Substitutions in a nanobody directed at a DUF2513 domain-containing protein

Target, a DUF2513 domain-containing protein from a Gemmatimonadales bacterium: MKRDSILLARILKTIEAAPYDFSDTPLDLDLEGYSEDAIAYHVLLLHEAGMITASTHGISDDGRIRPRPIRLTWKGHEYLERTANGMSEEA

Starting binder, a nanobody (VHH) of 122 residues: QVQLVESGGGSVQAGGSLRLSCAASGSGYRIERMGWYRQAPGKQRELVAAIGRGGYPTYADFVKGRFTISRDNAKNTVYLQMNSLKPEDTAVYYCKASAASYEDPERAYPYWGQGTQVTVSS

Backbone model:
Amino acid sequence: MKRDSILLARILKTIEAAPYDFSDTPLDLDLEGYSEDAIAYHVLLLHEAGMITASTHGISDDGRIRPRPIRLTWKGHEYLERTANGMSEEA
Amino acid sequence: QVQLVESGGGSVQAGGSLRLSCAASGSGYRIERMGWYRQAPGKQRELVAAIGRGGYPTYADFVKGRFTISRDNAKNTVYLQMNSLKPEDTAVYYCKASAASYEDPERAYPYWGQGTQVTVSS
Repeated sequence: MKRDSILLARILKTIEAAPYDFSDTPLDLDLEGYSEDAIAYHVLLLHEAGMITASTHGISDDGRIRPRPIRLTWKGHEYLERTANGMSEEA
Repeated sequence: QVQLVESGGGSVQAGGSLRLSCAASGSGYRIERMGWYRQAPGKQRELVAAIGRGGYPTYADFVKGRFTISRDNAKNTVYLQMNSLKPEDTAVYYCKASAASYEDPERAYPYWGQGTQVTVSS
């Protein structure tokens, strides 16, 4: 599966926009246009890169590891800020 | 390509229960996230509940534990058990399924059912 920079950014922005209640409750991502496997793979990549924290306790009933995102790390916030500045983003 | 068949709608008195079913079919597709949306007259369509292939449900806040979503992956069928129904639950309920072609497994597209009427009288 290819790494998709658009999907990575959408995942990070979705996590950033979500309210955080300090419960470490994982988020349920539903990103139109992307399969569950594509979303799960990119969540795994972001977690490996240290850009998000994620729960591995949400392993599915088929025994596959499907980390579910909790929040952005400091590194994840900086990544979003750098890509927004470098791409001349507006609201 | 992907077809959704909804059933289980109807009329019920306030405090009653209904069970909605939606079966998805489509050769060459993997049915992924499934869910229920509703639309009352004059309102926007809104999420009620959704469930991924892994069985993790999401509920809208207005559900408040009254509805339960479940799925049978072998049958590609999603169910919505609706308890403690209120007149404000009156709406057309739409099944939605996200499906990925085996030829392009990274992309998924939405498919919608025709809708089933739920009417709750006081």

Residues are numbered sequentially along each chain, not by an antibody scheme. All structures and binding outcomes below are computed predictions, not measurements.

The site centered on target Glu36 and Asp37, in a helix that also bore Ala38 and Ala40. Neighboring loops supplied the acidic Asp28 and Asp30, the segment Gly33 to Ser35, and the chain's N-terminus. On another side lay the loop from Gly58 to Asp61, along with Arg66 and the strand residue Arg68. The binder's CDR1 faced the acidic residues, CDR2 reached from the helix toward Gly58 and Arg68, and CDR3 lay along Gly33 to Ser35. Each step was made on the best design so far, the incumbent, and compared with it.

Step 1. The R33I variant was predicted to lose affinity for the target. Arg33, in the binder's CDR1, had formed salt bridges with target Asp28 and Asp30 and packed against Asp30. With isoleucine, the complex could not be modeled reliably. A short hydrocarbon side chain cannot pair with carboxylates, so the lost charge pairing was a likely cause. The starting design remained the incumbent.

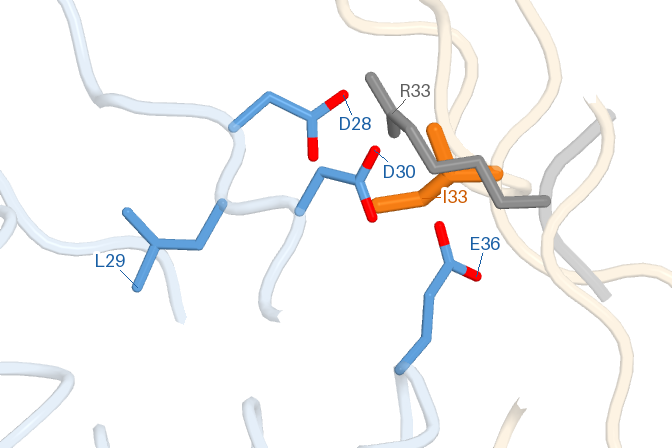
R33I near target Asp28, Leu29, Asp30 and Glu36, with the old side chain in gray, the new one in orange and target residues in blue. The close-ups each come from a single predicted structure, whose polar contacts are dashed; a bond that most other predictions lack is treated as absent in the text.

Step 2. After E32L, Y56F and P105L together, predicted binding was worse than the incumbent's. Binder Glu32 had packed on target Ser35 and Glu36 and hydrogen-bonded to the Glu36 backbone. Tyr56 had bonded to the backbone of target Gly58, and Pro105 through its own backbone to Ser35. The variant had no dependable placement and was dropped. Leucine and phenylalanine lack hydrogen-bonding side chains, which may have mattered at positions 32 and 56, but no single substitution could be blamed.

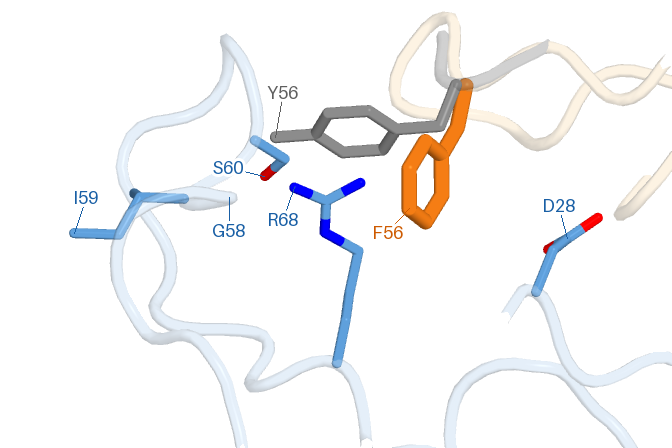
Y56F, with the variant laid onto the earlier pose, near target Gly58, Ser60 and Arg68.

Step 3. A108L was evaluated for its effect on binding, and the prediction was unfavorable. Ala108 in CDR3 had made a backbone-to-backbone hydrogen bond with target Gly33 while packing on Ser35. No trustworthy arrangement emerged for leucine, and it was not kept. Main chains must approach closely to bond, so the larger side chain plausibly lacked room.

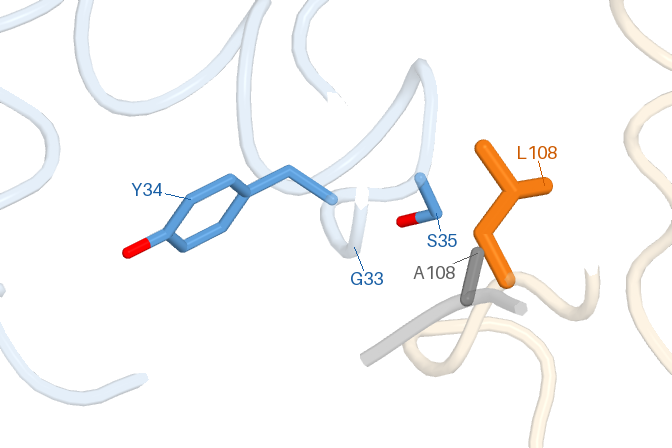
A108L beside target Gly33, Tyr34 and Ser35.

Step 4. G54I gave a binder likely on par with the incumbent. Gly54 in CDR2 had only grazed target Ser60 and Asp61, whereas isoleucine packed on Ile59 and Ser60. Elsewhere, binder Glu106 gained a backbone hydrogen bond to Ser35. There was evidently room for a side chain at position 54, but this nonpolar contact brought no predicted benefit, and glycine stayed.

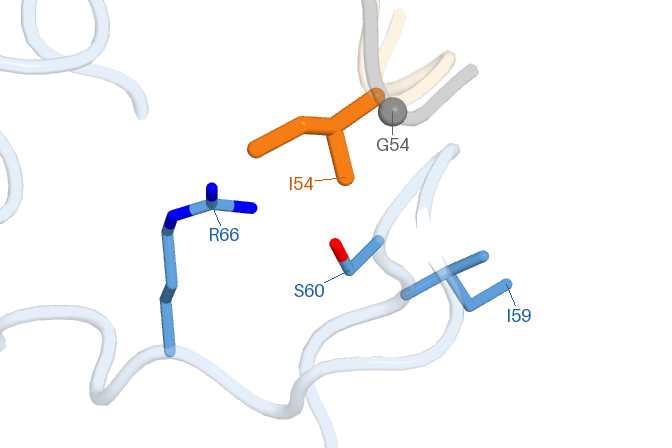
G54I near target Ile59, Ser60 and Arg66.

Step 5. Following G54A, the modeled complex showed essentially unchanged binding. The new methyl group packed on target Ser60 and Arg66, while binder Arg107 gained a salt bridge to Asp4 and contact with Tyr34. As with isoleucine, additional contacts did not amount to a better prediction, and the incumbent stood.

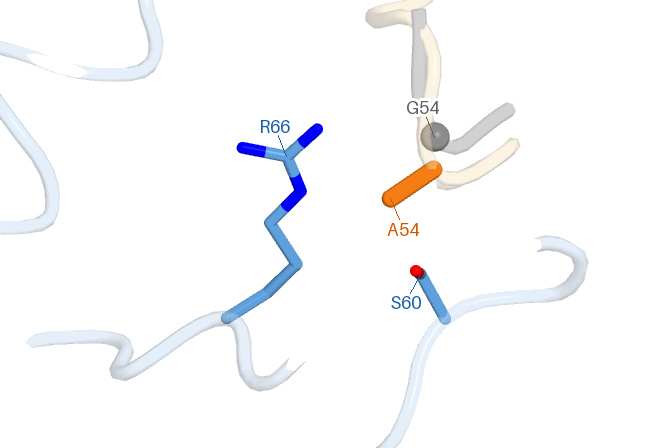
G54A near target Ser60 and Arg66.

Step 6. Relative to the incumbent, G54Y, T58V and P105D together strengthened the predicted association. Tyr54 hydrogen-bonded to target Asp37 and Arg66 and packed on Ser60, Asp62 and Arg66. Val58 packed on Asp28, to which threonine had hydrogen-bonded. Asp105 preserved the backbone bond to Ser35 and took over contact with Met1 from binder Glu106, which now touched Ala38. Binder Arg30 lost its salt bridge to Asp37. Tyrosine offers both a broad ring and a polar tip, which might suit this charged surface better than isoleucine or alanine, but its contribution was not isolated. All three substitutions were carried forward.

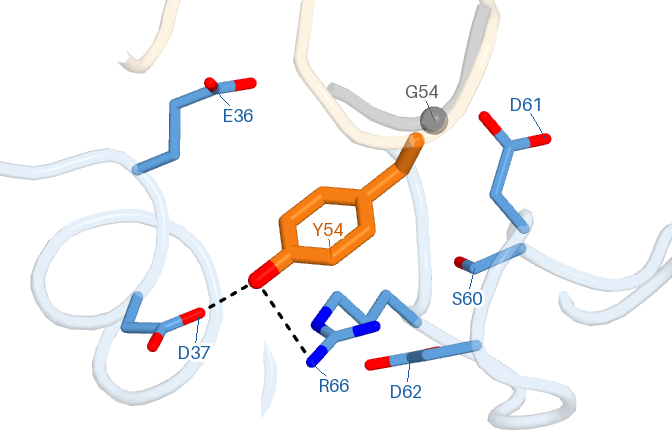
G54Y among target Glu36, Asp37, Ser60, Asp62 and Arg66.

Step 7. The G52S variant was expected to gain affinity for the target. Serine, like the glycine before it, made only marginal contact with target Glu36. The differences lay nearby: binder Tyr54 left Ser60 to pack on Glu36 and bond to its backbone, and the salt bridge from Arg30 to Asp37 returned. Serine is less flexible than glycine and may have acted indirectly, settling CDR2 against the helix. This variant became the incumbent.

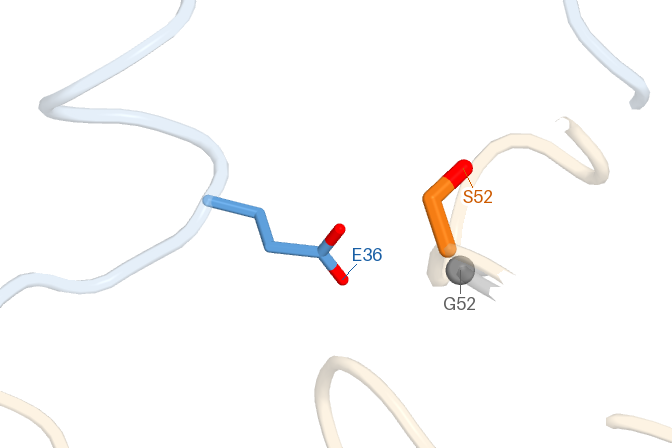
G52S beside target Glu36.

Step 8. With Y54D, R107Y and A108T, predicted binding was far worse than the incumbent's. In the incumbent, Tyr54 packed on target Glu36, Ala40 and Arg66 and hydrogen-bonded to Glu36, Asp37 and Asp61. Arg107 rested on Tyr34, and Ala108 lay against Gly33 and Ser35. The variant could not be placed with confidence and was discarded. Aspartate removed the ring and brought negative charge toward an acidic helix, while threonine may have crowded position 108, as suspected for leucine. These effects could not be separated.

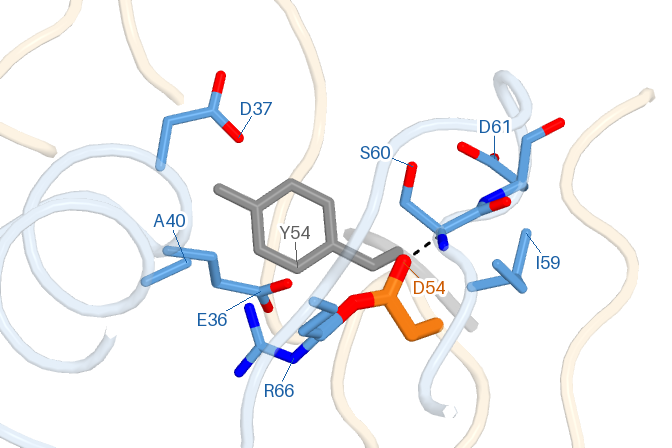
Y54D near target Glu36, Asp37, Ala40, Asp61 and Arg66.

Step 9. G55W was assessed next, and the predicted effect on binding was unfavorable. Gly55 in CDR2 had scarcely reached target Asp61, whereas tryptophan packed on Ala40 and Arg68. However, binder Tyr54 lost its own contact with Ala40 and its bonds to the backbone of Glu36 and Asp37. The bulky indole appeared to displace its neighbor from more useful interactions, and glycine was retained.

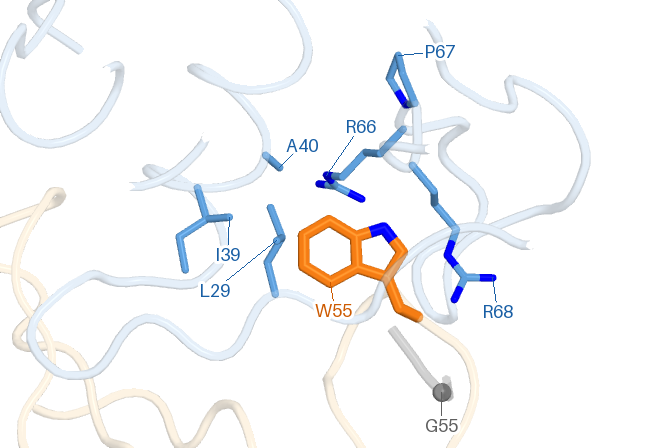
G55W, with the old binder laid onto the new pose, near target Ala40, Arg66 and Arg68.

Step 10. Y56P produced what was likely a poorer binder than the incumbent. Tyr56 in CDR2 had by now been hydrogen-bonding to target Ser60 and packing on Arg68; proline merely brushed Arg68. Binder Tyr54 shifted toward Ser60, again losing Ala40 and its bonds to the helix backbone. Proline restricts the main chain and lacks an amide hydrogen, so it may have distorted the loop. It was not adopted.

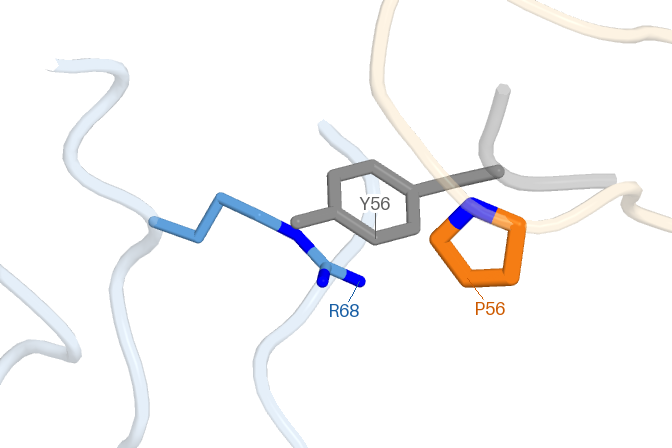
Y56P, with the old binder laid onto the new pose, beside target Arg68.

Step 11. Following Y56N, modeled binding was about the same. Asparagine gave up the hydrogen bonds to target Ser60 but still packed on Arg68, while binder Arg33 gained contact with Glu36 and Tyr54 with Ser60. The aromatic ring and its Ser60 bonds therefore seemed dispensable, suggesting that proline had suffered from disturbing Tyr54 or losing Arg68. The incumbent kept Tyr56.

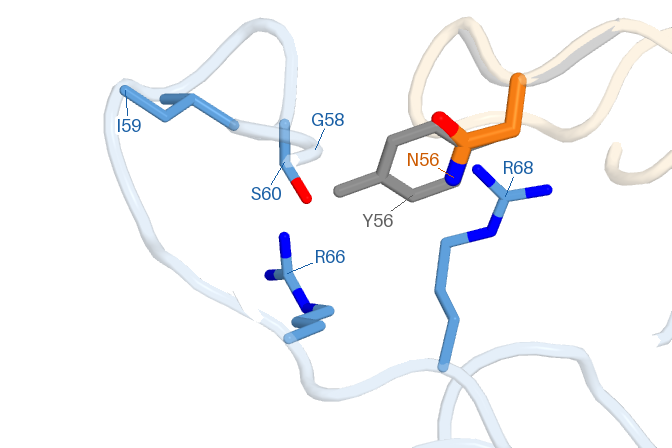
Y56N near target Gly58, Ser60, Arg66 and Arg68.

Step 12. Compared with the incumbent, E32D in the binder strengthened the predicted association. Like glutamate, aspartate packed on target Glu36 and bonded to its backbone, and it still lay close to that residue's negative charge. Only the packing on Ser35 disappeared. The shorter side chain may have made the same hydrogen bond with less strain, although the contacts did not explain the gain. Asp32 was carried forward.

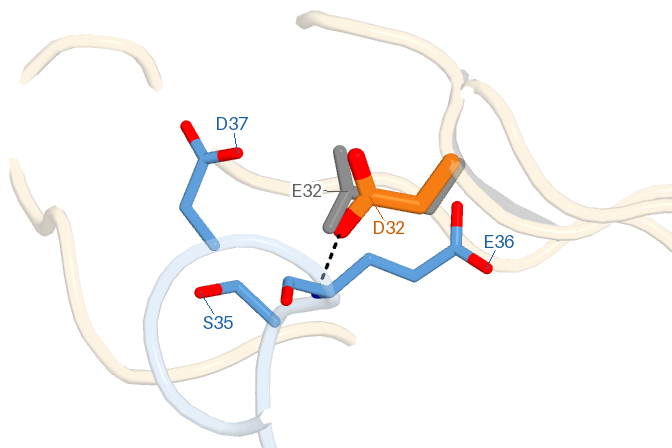
E32D beside target Ser35, Glu36 and Asp37.

Step 13. The R107K variant was predicted to keep the incumbent's affinity. In this design, Arg107 of CDR3 only skimmed target Gly33, Tyr34 and Ser35, and lysine did the same. An exchange that preserved charge at so peripheral a position apparently mattered little. Arginine stayed.

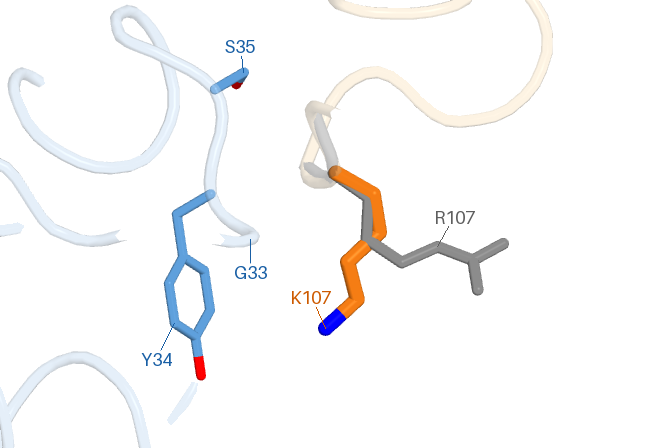
R107K near target Gly33, Tyr34 and Ser35.

Step 14. After S52D, Y54S and D105M, computed binding was far worse than the incumbent's. Asp52 formed a salt bridge with target Arg68 but sat near the like-charged Glu36. Ser54 touched Ser60 and bonded to Arg68, abandoning tyrosine's contacts with the helix. Met105 kept the backbone bond to Ser35 but lost Met1. Binder Arg53 also came close to the positive Arg66, and Tyr56 lost a bond to Ser60. The new links to Arg68 evidently did not offset the lost contacts and charge repulsion, though the cost could not be assigned to one substitution. None was kept.

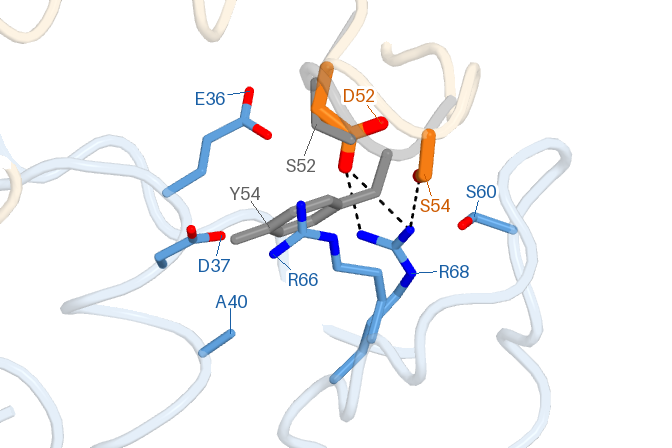
Y54S and S52D near target Glu36, Asp37, Ala40, Ser60, Arg66 and Arg68.

Step 15. S52R was evaluated, and the prediction for binding was strongly unfavorable. Ser52 had lain at the edge of contact with target Glu36, a possible partner for arginine, yet no reliable complex was obtained. Since glycine and serine had both been accommodated, the likeliest inference was that arginine was too large, whatever its charge. Serine was retained.

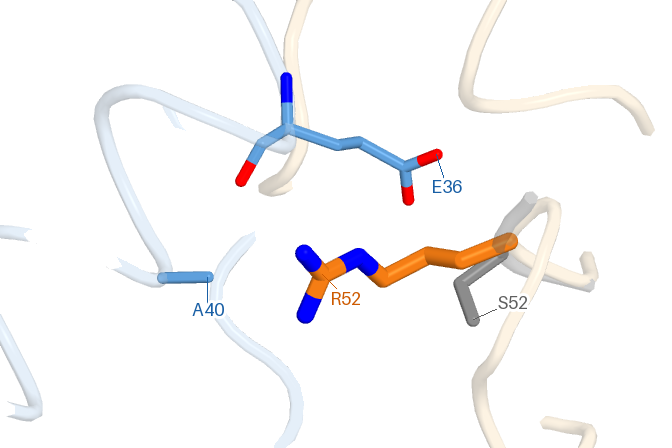
S52R, with the variant laid onto the earlier pose, near target Glu36 and Ala40.

Step 16. R30K yielded what was likely a far poorer binder than the incumbent. Lysine preserved the salt bridge from CDR1 to target Asp37, but binder Tyr54 lost its contact with Ala40 and its bonds to the backbone of Glu36 and Asp37. Arginine's broad guanidinium group may have supported a geometry that lysine could not, although the contacts did not fully account for so large a loss. Arg30 stayed.

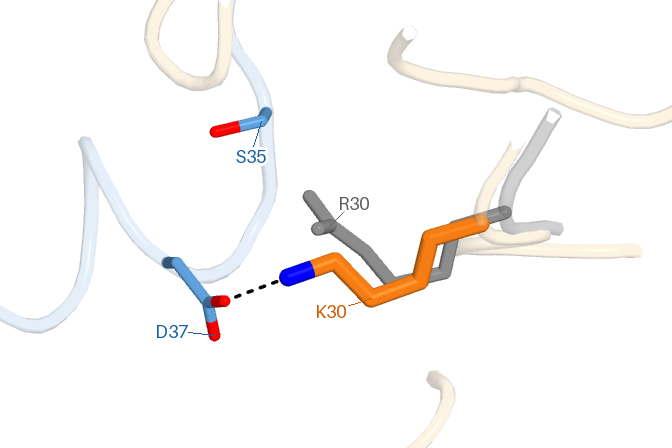
R30K beside target Ser35 and Asp37.

The best design was that of step 12, carrying E32D, G52S, G54Y, T58V and P105D. Its interface was modeled with confidence, and it was predicted to bind far better than the starting nanobody.

Final binder: QVQLVESGGGSVQAGGSLRLSCAASGSGYRIDRMGWYRQAPGKQRELVAAISRYGYPVYADFVKGRFTISRDNAKNTVYLQMNSLKPEDTAVYYCKASAASYEDDERAYPYWGQGTQVTVSS

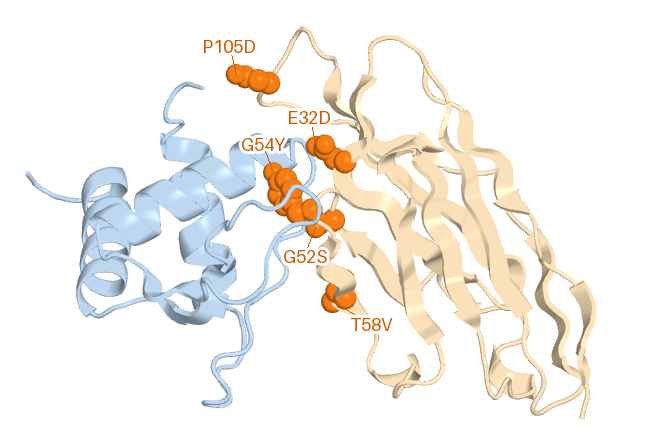
The whole final complex, with the target in pale blue, the binder in pale orange and the side chains that differ from the start as orange spheres.

The predictions favored a binder that met the target's acidic surface with well-placed positive charges. Binder Arg33 paired with Asp28 and Asp30, Arg30 and Arg53 with Asp37, and Lys96 with target Glu32; at position 30, lysine did not stand in for arginine. The start of the target helix was best served by hydrogen bonds to its backbone, from binder Asp32 and from Tyr54, which also packed on Glu36, Ala40 and Arg66. Small neighbors, serine at 52 and glycine at 55, suited that arrangement. CDR3 held target Gly33 and Ser35 largely through main-chain bonds from binder positions 105, 106 and 108, with alanine preferred at 108. Position 56 tolerated asparagine, and position 107 lysine.

The predictions disfavored bulk at binder positions 52, 55 and 108, proline at 56, and a hydrophobic replacement for Arg33. Above all, they argued against changes that drew Tyr54 away from the backbone of target Glu36 and Asp37, even when new contacts formed elsewhere.